# Designing a small binder for PatD

A lone phenylalanine stands out among the mostly polar side chains of a helical surface on PatD, a cyanobacterial heterocyst frequency control protein. That surface is the target of a 70-residue minibinder. Every complex here is a model, and every binding outcome is a prediction rather than a measurement.

Target: MLPLSYRERYQVFLETLKQLQEHLHTDFNPKQLKAIFSQLQAQFQEEIMSLTGEELTGETRSRWQSSQTEVHRMMRLLQNDMMFLQTSRSSQTSQQRLTTVRDRVGKLIDFADAFTKE

Starting binder: GLEEFEKKLMKGGSTLTPKDFDKAFEAFVKAELEEEEEEEDEEDEDEIAARIDKIIEKAFDIWYRVIFNQ

The two are predicted to dock like this:
């Protein structure tokens, strides 16, 4: 069981991820996507990365730390994706990057959702 | 390069926070990109993006070993 404070932070993160996902599928507006992603990054750095796991013990801490490391890795990959998505001019390359971005956002949603319910 | 990055992380071990990793990672990425840029003059954006993805994966492979003592 994660503490309430952890779950509340992941809930806010999850809500921003869902907002990003929605805009990736319905209206590809580069300025809007940049703003939402900047908000997501700030939330990740300020609220998620500040969680230490000190309150967690045993298997719960190990599982959380493993999943949190994966979230960290995916955020770095997503940051790279978003950077090159905005600069790509080829329609084929843009579609491939967009597919990758959508997949990563979906996986991040799965992790965050699981953390809000545990 | 990578060897220096790995030594730095392994030396710090369990005392490193994720923010410590991020700082070392940013320096590592910059150093890797600067070395390649001097030797290669026609890398397109797709190639740069793929190279950065590989650098991220390598860094996190090391970080995972530091966190879990593997």
């Amino acid at each position: 069981m994660l503490p309430l404070s952890y779950r509340e932070r992941y809930q806010v993160f999850l809500e921003t991820l869902k907002q990003l996902q929605e805009h990736l599928h319905t209206d590809f507006n580069p300025k809007q996507l940049k703003a939402i992603f900047s908000q997501l990054q700030a939330q990740f750095q300020e609220e998620i990365m500040s969680l230490t796991g000190e309150e967690l013990t045993g298997e719960t801490r190990s599982r959380w730390q493993s999943s949190q490391t994966e979230v960290h890795r995916m955020m770095r990959l997503l940051q790279n994706d978003m950077m090159f998505l905005q600069t790509s001019r080829s329609s084929q390359t843009s579609q491939q990057r967009l597919t990758t971005v959508r997949d990563r956002v979906g996986k991040l949603i799965d992790f965050a959702d699981a953390f809000t319910k545990e | 390069g990578l060897e220096e990055f790995e030594k730095k992380l392994m030396k710090g071990g369990s005392t490193l926070t994720p923010k410590d990793f991020d700082k070392a990672f940013e320096a590592f990425v910059k150093a890797e990109l600067e070395e390649e840029e001097e030797e290669e003059d026609e890398e397109d954006e797709d190639e740069i993006a793929a190279r950065i993805d590989k650098i991220i994966e390598k860094a996190f492979d090391i970080w995972y070993r530091v966190i879990f003592n593997q």

Each candidate changes binder residues in the running best, initially the starting binder, and is compared with it.

## Candidate 1: E45R + I52Q + F60L

In binder helix 3, Glu45 touches target Phe84, Ile52 meets Asn80 and Phe84, and Phe60 lies against His72, Arg73 and Arg76. Does the variant gain or lose affinity?

Prediction: It loses heavily, with no reliable placement. Shrinking Phe60 and making Ile52 polar may both cost nonpolar contact.

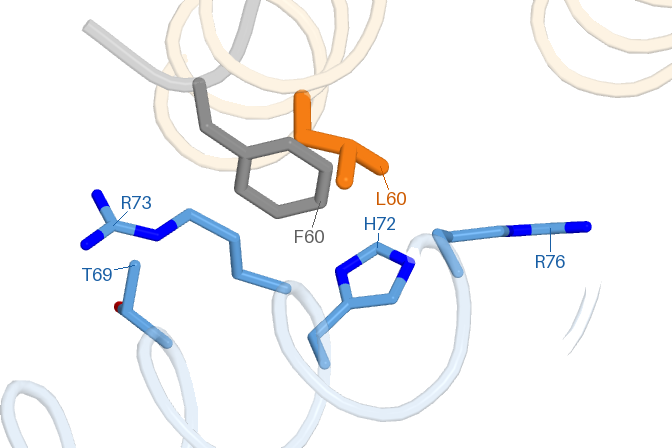
F60L beside target His72, Arg73 and Arg76, with the old side chain gray, the new orange and the target blue. The close-ups each come from a single predicted structure, whose polar contacts are dashed; the text goes by what most predictions agree on, which may be fewer bonds.

## Candidate 2: E26M + D46L

Glu26, in helix 2, forms a salt bridge with target Arg76; Asp46 bridges to Arg97 and hydrogen-bonds to Thr93. Is binding kept, gained or lost?

Prediction: Likely kept. Met26 rests against target Arg76, and Leu46 against Phe84 and Thr93, perhaps offsetting the lost bridges. The running best stays.

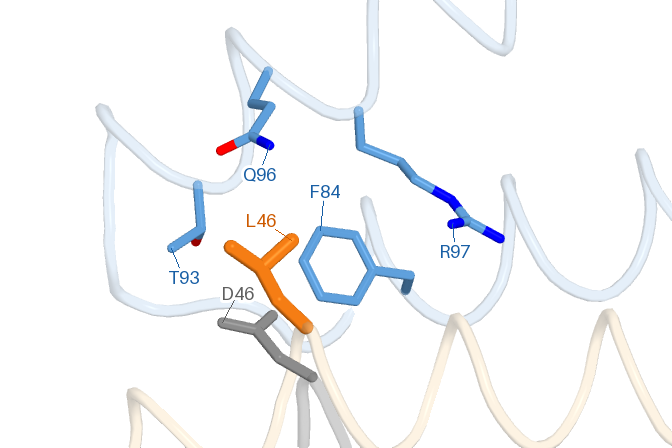
D46L near target Phe84, Thr93 and Arg97.

## Candidate 3: D22W + E45Y

Asp22, in helix 2, hydrogen-bonds to target His72 and pairs with Arg76; Glu45 touches Phe84. What is your verdict?

Prediction: Very unfavourable; no dependable complex emerges. Tryptophan cannot replace the charge pairing of Asp22, a possible cause.

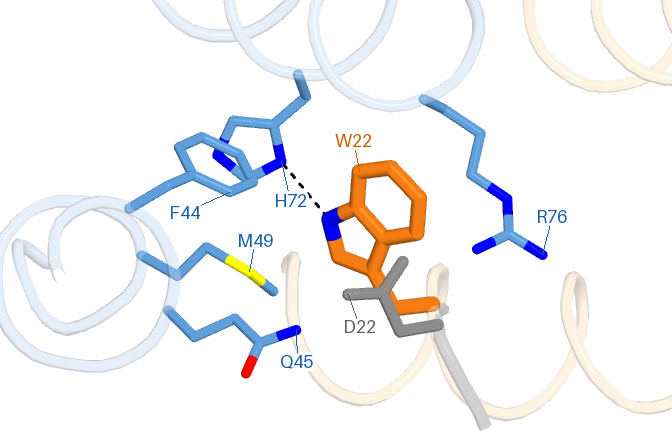
D22W near target Met49, His72 and Arg76.

## Candidate 4: D22P + E57I + F60E

Asp22 and Glu57 pair with target Arg76 and Arg73 respectively, and Phe60 touches both. Do these changes weaken binding?

Prediction: Yes, severely, leaving the placement uncertain. Glutamate near arginines sounds attractive, but probably cannot replace a broad ring, and proline may disturb helix 2.

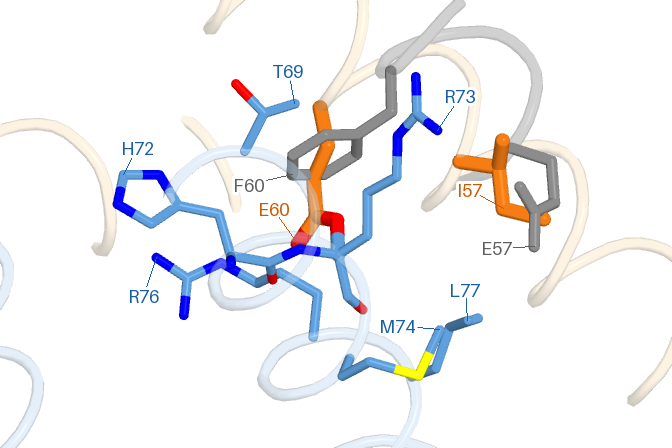
F60E and E57I near target His72, Arg73 and Arg76.

## Candidate 5: D22Y + I56D

Asp22 engages target His72 and Arg76, while Ile56 nestles against Arg76 and Leu77. Does the variant retain, exceed or fall short of the running best?

Prediction: It falls far short, without a credible binding mode. Burying a charge against target Leu77 could be costly, as could losing Asp22.

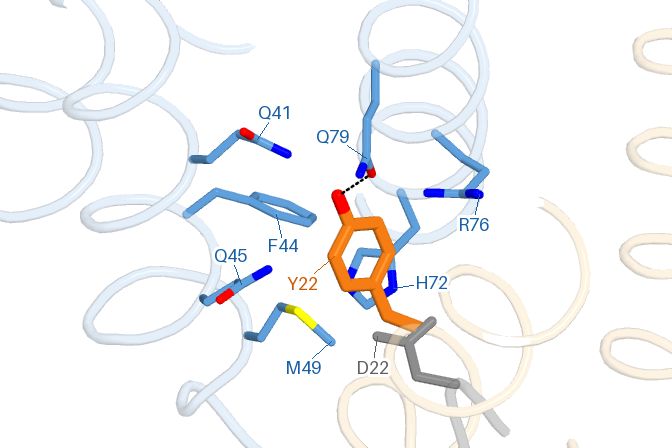
D22Y near target His72, Arg76 and Gln79.

## Candidate 6: E45H + E57S + F60Q

Glu45 touches target Phe84, Glu57 pairs with Arg73, and Phe60 spans His72, Arg73 and Arg76. Upgrade or downgrade?

Prediction: A steep downgrade, with no trustworthy placement. Loss of the Phe60 ring is again a suspect.

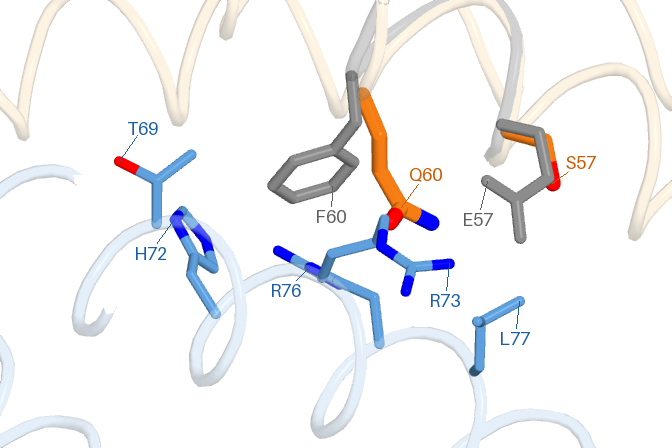
F60Q and E57S, overlaid on the earlier pose, near target His72, Arg73 and Arg76.

## Candidate 7: K19Q + I67L

Lys19, in helix 2, grazes target Met49; Ile67, in helix 3, contacts Gln65 and Thr69. Does affinity rise or fall?

Prediction: It rises, and both changes enter the running best. Gln19 hydrogen-bonds to the backbone of target Met49, while Leu67 keeps only Thr69. The new bond may secure this edge, though neither change is tested alone.

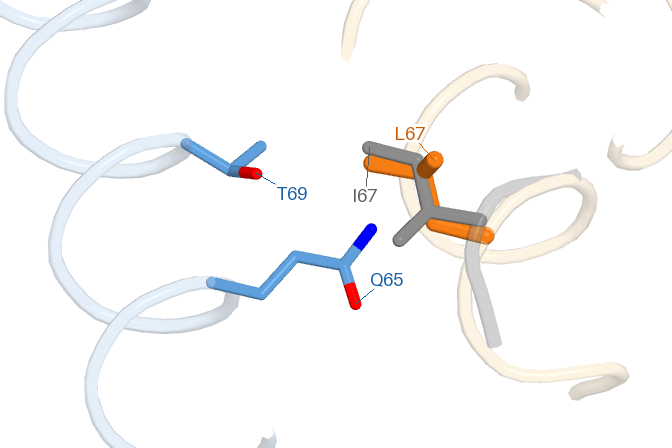
I67L beside target Gln65 and Thr69.

## Candidate 8: V29L + A49K + E57N

Val29 has no lasting target contact. Ala49 touches target Phe84 and bonds through its backbone to Asn80; Glu57 pairs with Arg73. Should binding hold, grow or shrink?

Prediction: Likely to grow, and all three changes carry forward. Lys49 keeps alanine's contacts and adds a salt bridge to target Asp81, a plausible gain despite nearby Arg104. Asn57 hydrogen-bonds to target Arg73, and Leu29 stays clear. Binder Glu45 now also pairs with target Arg97, and Phe60 reaches Thr69.

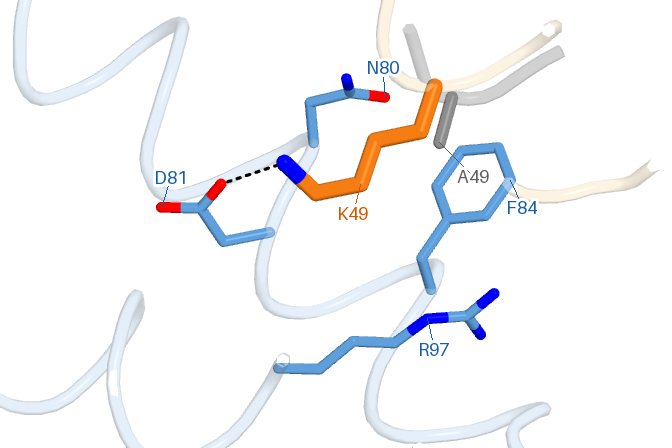
A49K near target Asn80, Asp81 and Phe84.

## Candidate 9: D22M + K49A

Asp22 bonds to target His72 and Arg76, and Lys49 pairs with Asp81. How would you judge this pair?

Prediction: Unfavourable; binding goes down. Met22 merely leans on target His72 and Arg76, and Ala49 cannot reach Asp81. Either lost salt bridge could be responsible.

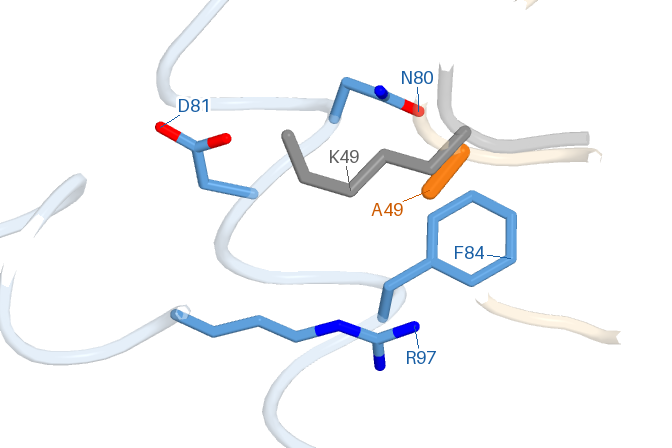
K49A near target Asn80, Asp81 and Phe84.

## Candidate 10: K30A + W63Y

Lys30 makes no sustained target contact, and Trp63 brushes target Thr69. Is binding weakened?

Prediction: No, it looks unaffected, and neither change is kept. Tyr63 settles against target Thr69, apparently adding little; Ala30 stays clear.

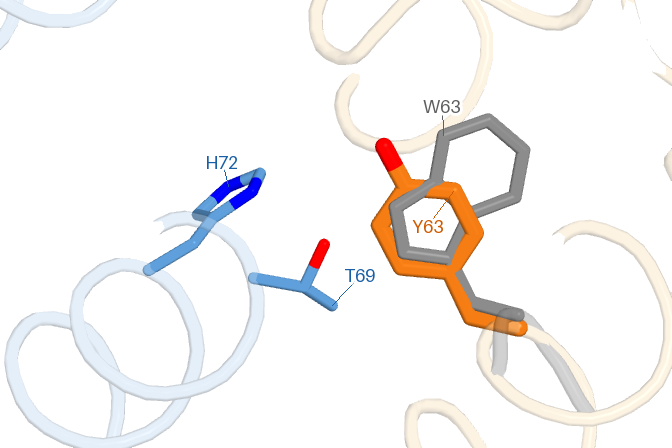
W63Y near target Thr69 and His72.

## Candidate 11: F21L + D22F

Phe21 rests on target His72, to which Asp22 hydrogen-bonds while pairing with Arg76. Does the variant match, beat or trail the running best?

Prediction: It trails badly. Leu21 loses contact, and Phe22 lies against target Met49 and His72 without the polar bonds. Binder Pro18, Gln19 and Phe25 also lose contacts, suggesting that helix 2 shifts.

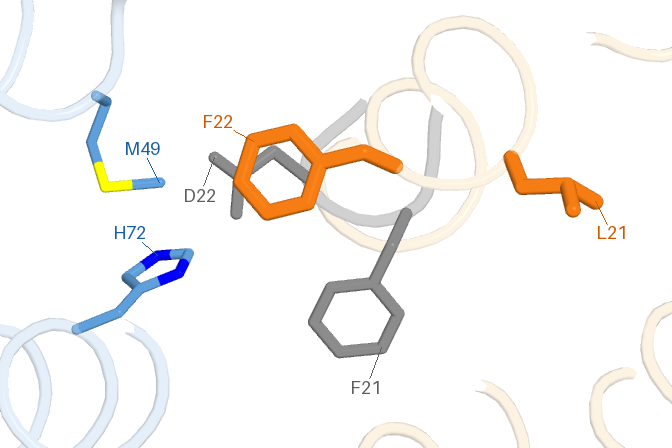
D22F and F21L near target Met49 and His72, with the old binder overlaid on the new pose.

## Candidate 12: E34A + E36I + E37K

These helix 2 glutamates have no regular target partners. Is this an upgrade or a downgrade?

Prediction: Neither; a sideways move, not adopted. The replacements also miss the target, which probably explains the indifference.

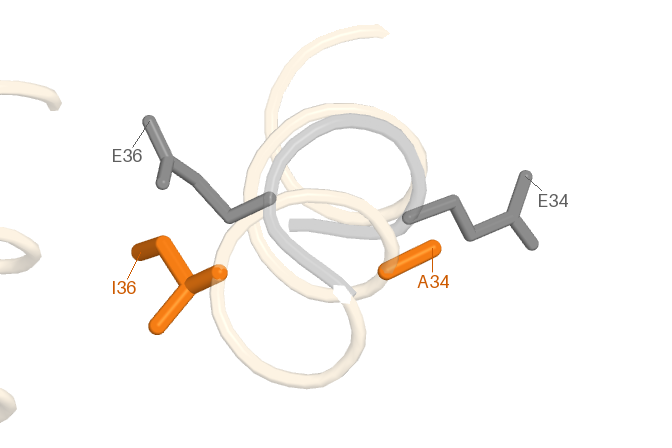
E34A and E36I, with no target residue close enough to draw.

## Candidate 13: E26Y + E45T + I52L

Glu26 pairs with target Arg76, Glu45 meets Phe84 and Arg97, and Ile52 contacts Asn80 and Phe84. Is affinity gained or lost?

Prediction: Neither, so the running best stands. Tyr26 hydrogen-bonds to target Arg76 and Gln79, Thr45 bonds to Arg97 while touching Phe84, and Leu52 keeps isoleucine's partners. Hydrogen bonds seem adequate substitutes for these salt bridges.

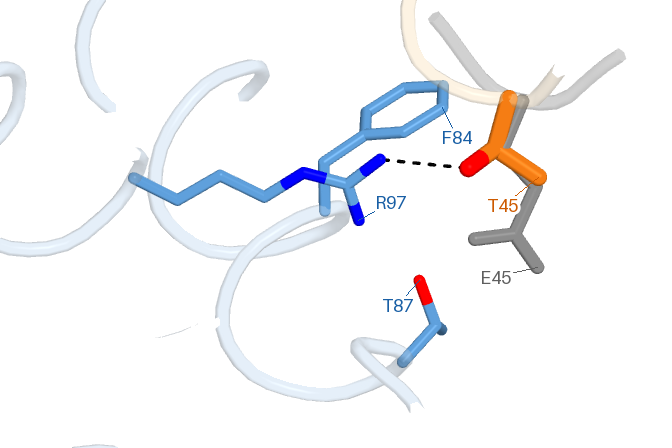
E45T near target Phe84, Thr87 and Arg97.

## Candidate 14: D53H + Y64N + L67N

Asp53 touches target Leu77 and bonds to Asn80, close to the like-charged Asp81. Tyr64 hydrogen-bonds to target Glu70 and, like Leu67, covers Thr69. Will binding be kept, gained or lost?

Prediction: Much is likely lost. His53 gains a hydrogen bond to target Asp81, but Asn64 only skims the surface and Asn67 disengages. Uncovering target Thr69 and releasing Glu70 probably outweigh any relief from repulsion.

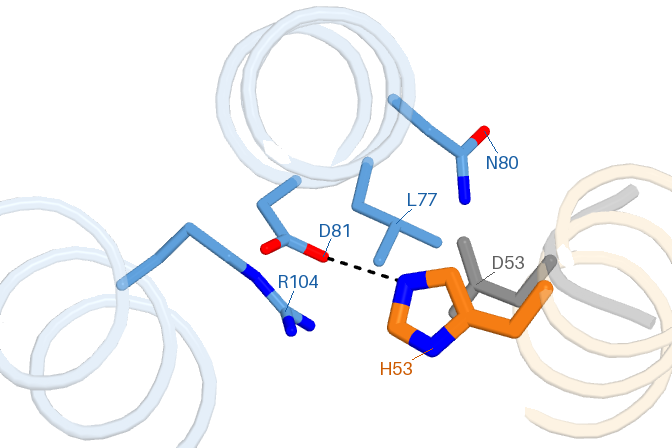
D53H near target Leu77, Asn80 and Asp81.

## Candidate 15: I48L + W63Y

Ile48 lies against target Phe84, and Trp63 grazes Thr69. What verdict do these changes earn?

Prediction: Neutral; binding is flat and neither is retained. Leu48 still meets target Phe84 and Tyr63 contacts Thr69, so similar side chains appear interchangeable here.

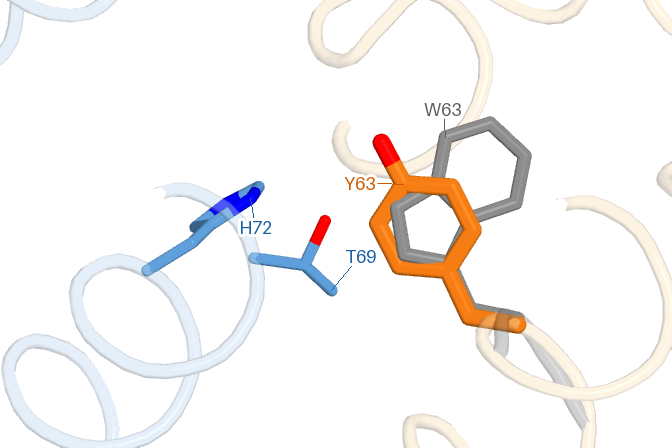
W63Y beside target Thr69 and His72.

## Candidate 16: P18L + F21A + D46Q

Pro18 sits against target Met49, Phe21 against His72, and Asp46 pairs with Arg97. Does binding weaken?

Prediction: Yes, greatly. Leu18 and Gln46 make only glancing contacts, Ala21 no steady ones, and Gln19 loses its bond to target Met49. Since an earlier candidate tolerates leucine at 46, the helix 2 changes are likelier causes.

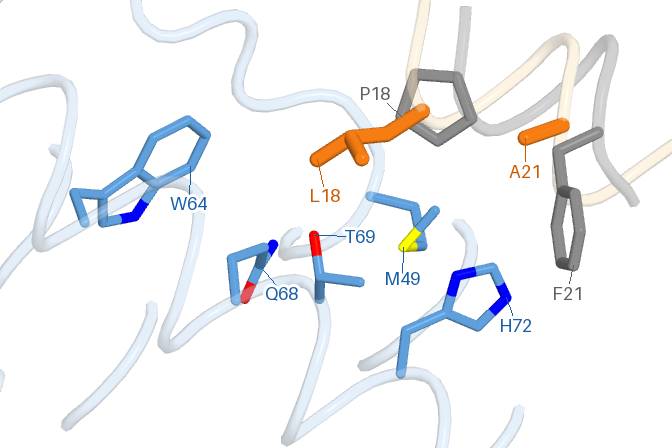
P18L and F21A near target Met49, Thr69 and His72.

## Candidate 17: F25Y + K49S + F60V

Phe25 leans on target Arg76, Lys49 pairs with Asp81, and Phe60 spans Thr69, His72, Arg73 and Arg76. Does the variant equal, exceed or fall below the running best?

Prediction: It falls far below. Ser49 hydrogen-bonds to target Asn80 and Arg97 but gives up Asp81. Tyr25 disengages, Val60 keeps only target His72 and Arg73, and Glu26 loses its salt bridge. Stripping contacts from target Arg76 may explain much of the drop.

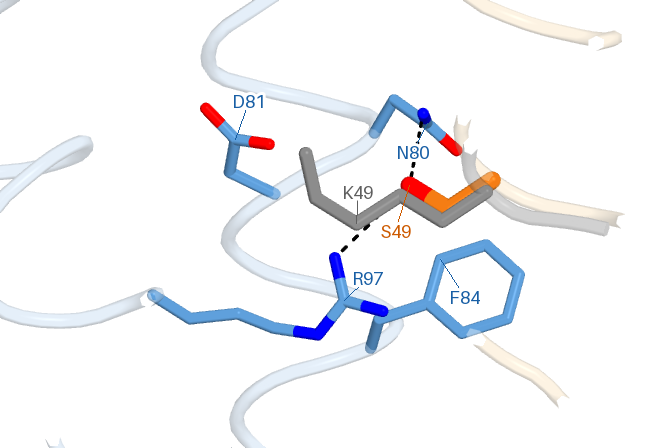
K49S near target Asn80, Asp81 and Arg97.

## Candidate 18: F25Y + E45K + F60R

Phe25 and Phe60 both contact target Arg76, while Glu45 touches Phe84 and pairs with Arg97. A step up or down?

Prediction: A long step down, with no convincing complex. The new positive charges would face target arginines, and the Phe60 ring is gone.

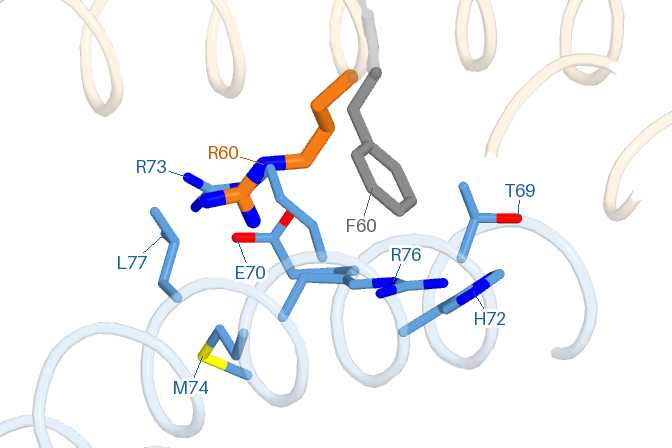
F60R, overlaid on the earlier pose, near target His72, Arg73 and Arg76.

## Candidate 19: S14P + I48L

Ser14 sits in a loop without steady target contact, and Ile48 touches target Phe84. Does the variant gain or lose affinity?

Prediction: Neither, and the running best remains. Pro14 stays clear and Leu48 preserves the contact with target Phe84. Binder Phe60 slips off target Thr69 at no evident cost.

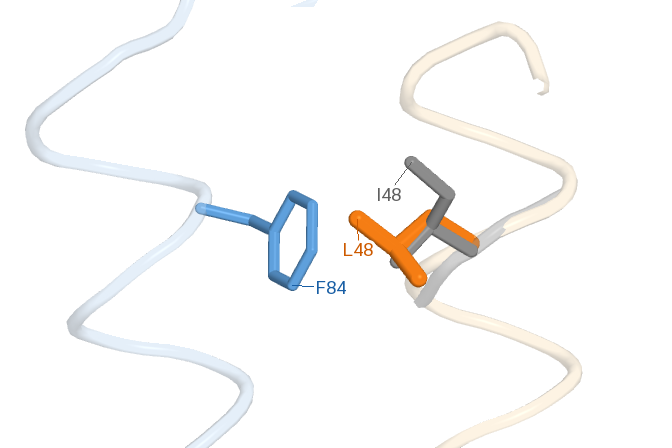
I48L beside target Phe84.

## The resulting design

The overall best is candidate 8, carrying K19Q + V29L + A49K + E57N + I67L. Its interface is modelled with confidence, and it is predicted to bind better than the start.

Final binder: GLEEFEKKLMKGGSTLTPQDFDKAFEAFLKAELEEEEEEEDEEDEDEIKARIDKIINKAFDIWYRVLFNQ

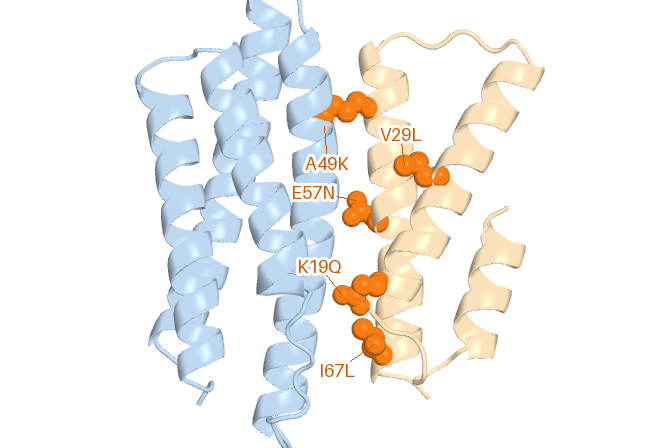
The final complex, with the target pale blue, the binder pale orange and side chains differing from the start as orange spheres.

## What PatD wants from a binder

Because changes come in groups, individual roles remain inferences. At the centre, the predictions favour binder Phe60 across target His72, Arg73 and Arg76, supported by Phe21, Phe25 and Ile56, with Asp22 bonding to target His72 and Arg76. Every candidate replacing Phe60 or Asp22 is predicted to bind worse.

Near target Phe84, the models favour isoleucine or leucine at binder positions 48 and 52, and Lys49 reaching target Asp81. At the other end, they favour binder Pro18 and Gln19 against target Met49, and Tyr64 and Leu67 over Thr69. Binder Asn57 appears to serve target Arg73 without a charge.

Binder positions 26, 46 and 63 allow some variety, as do the noncontacting positions tried, and position 45 accepts glutamate or threonine. The predictions discourage shrinking the aromatic contacts, putting polar side chains at the nonpolar ones, and pointing positive charge at target Arg73, Arg76 or Arg97.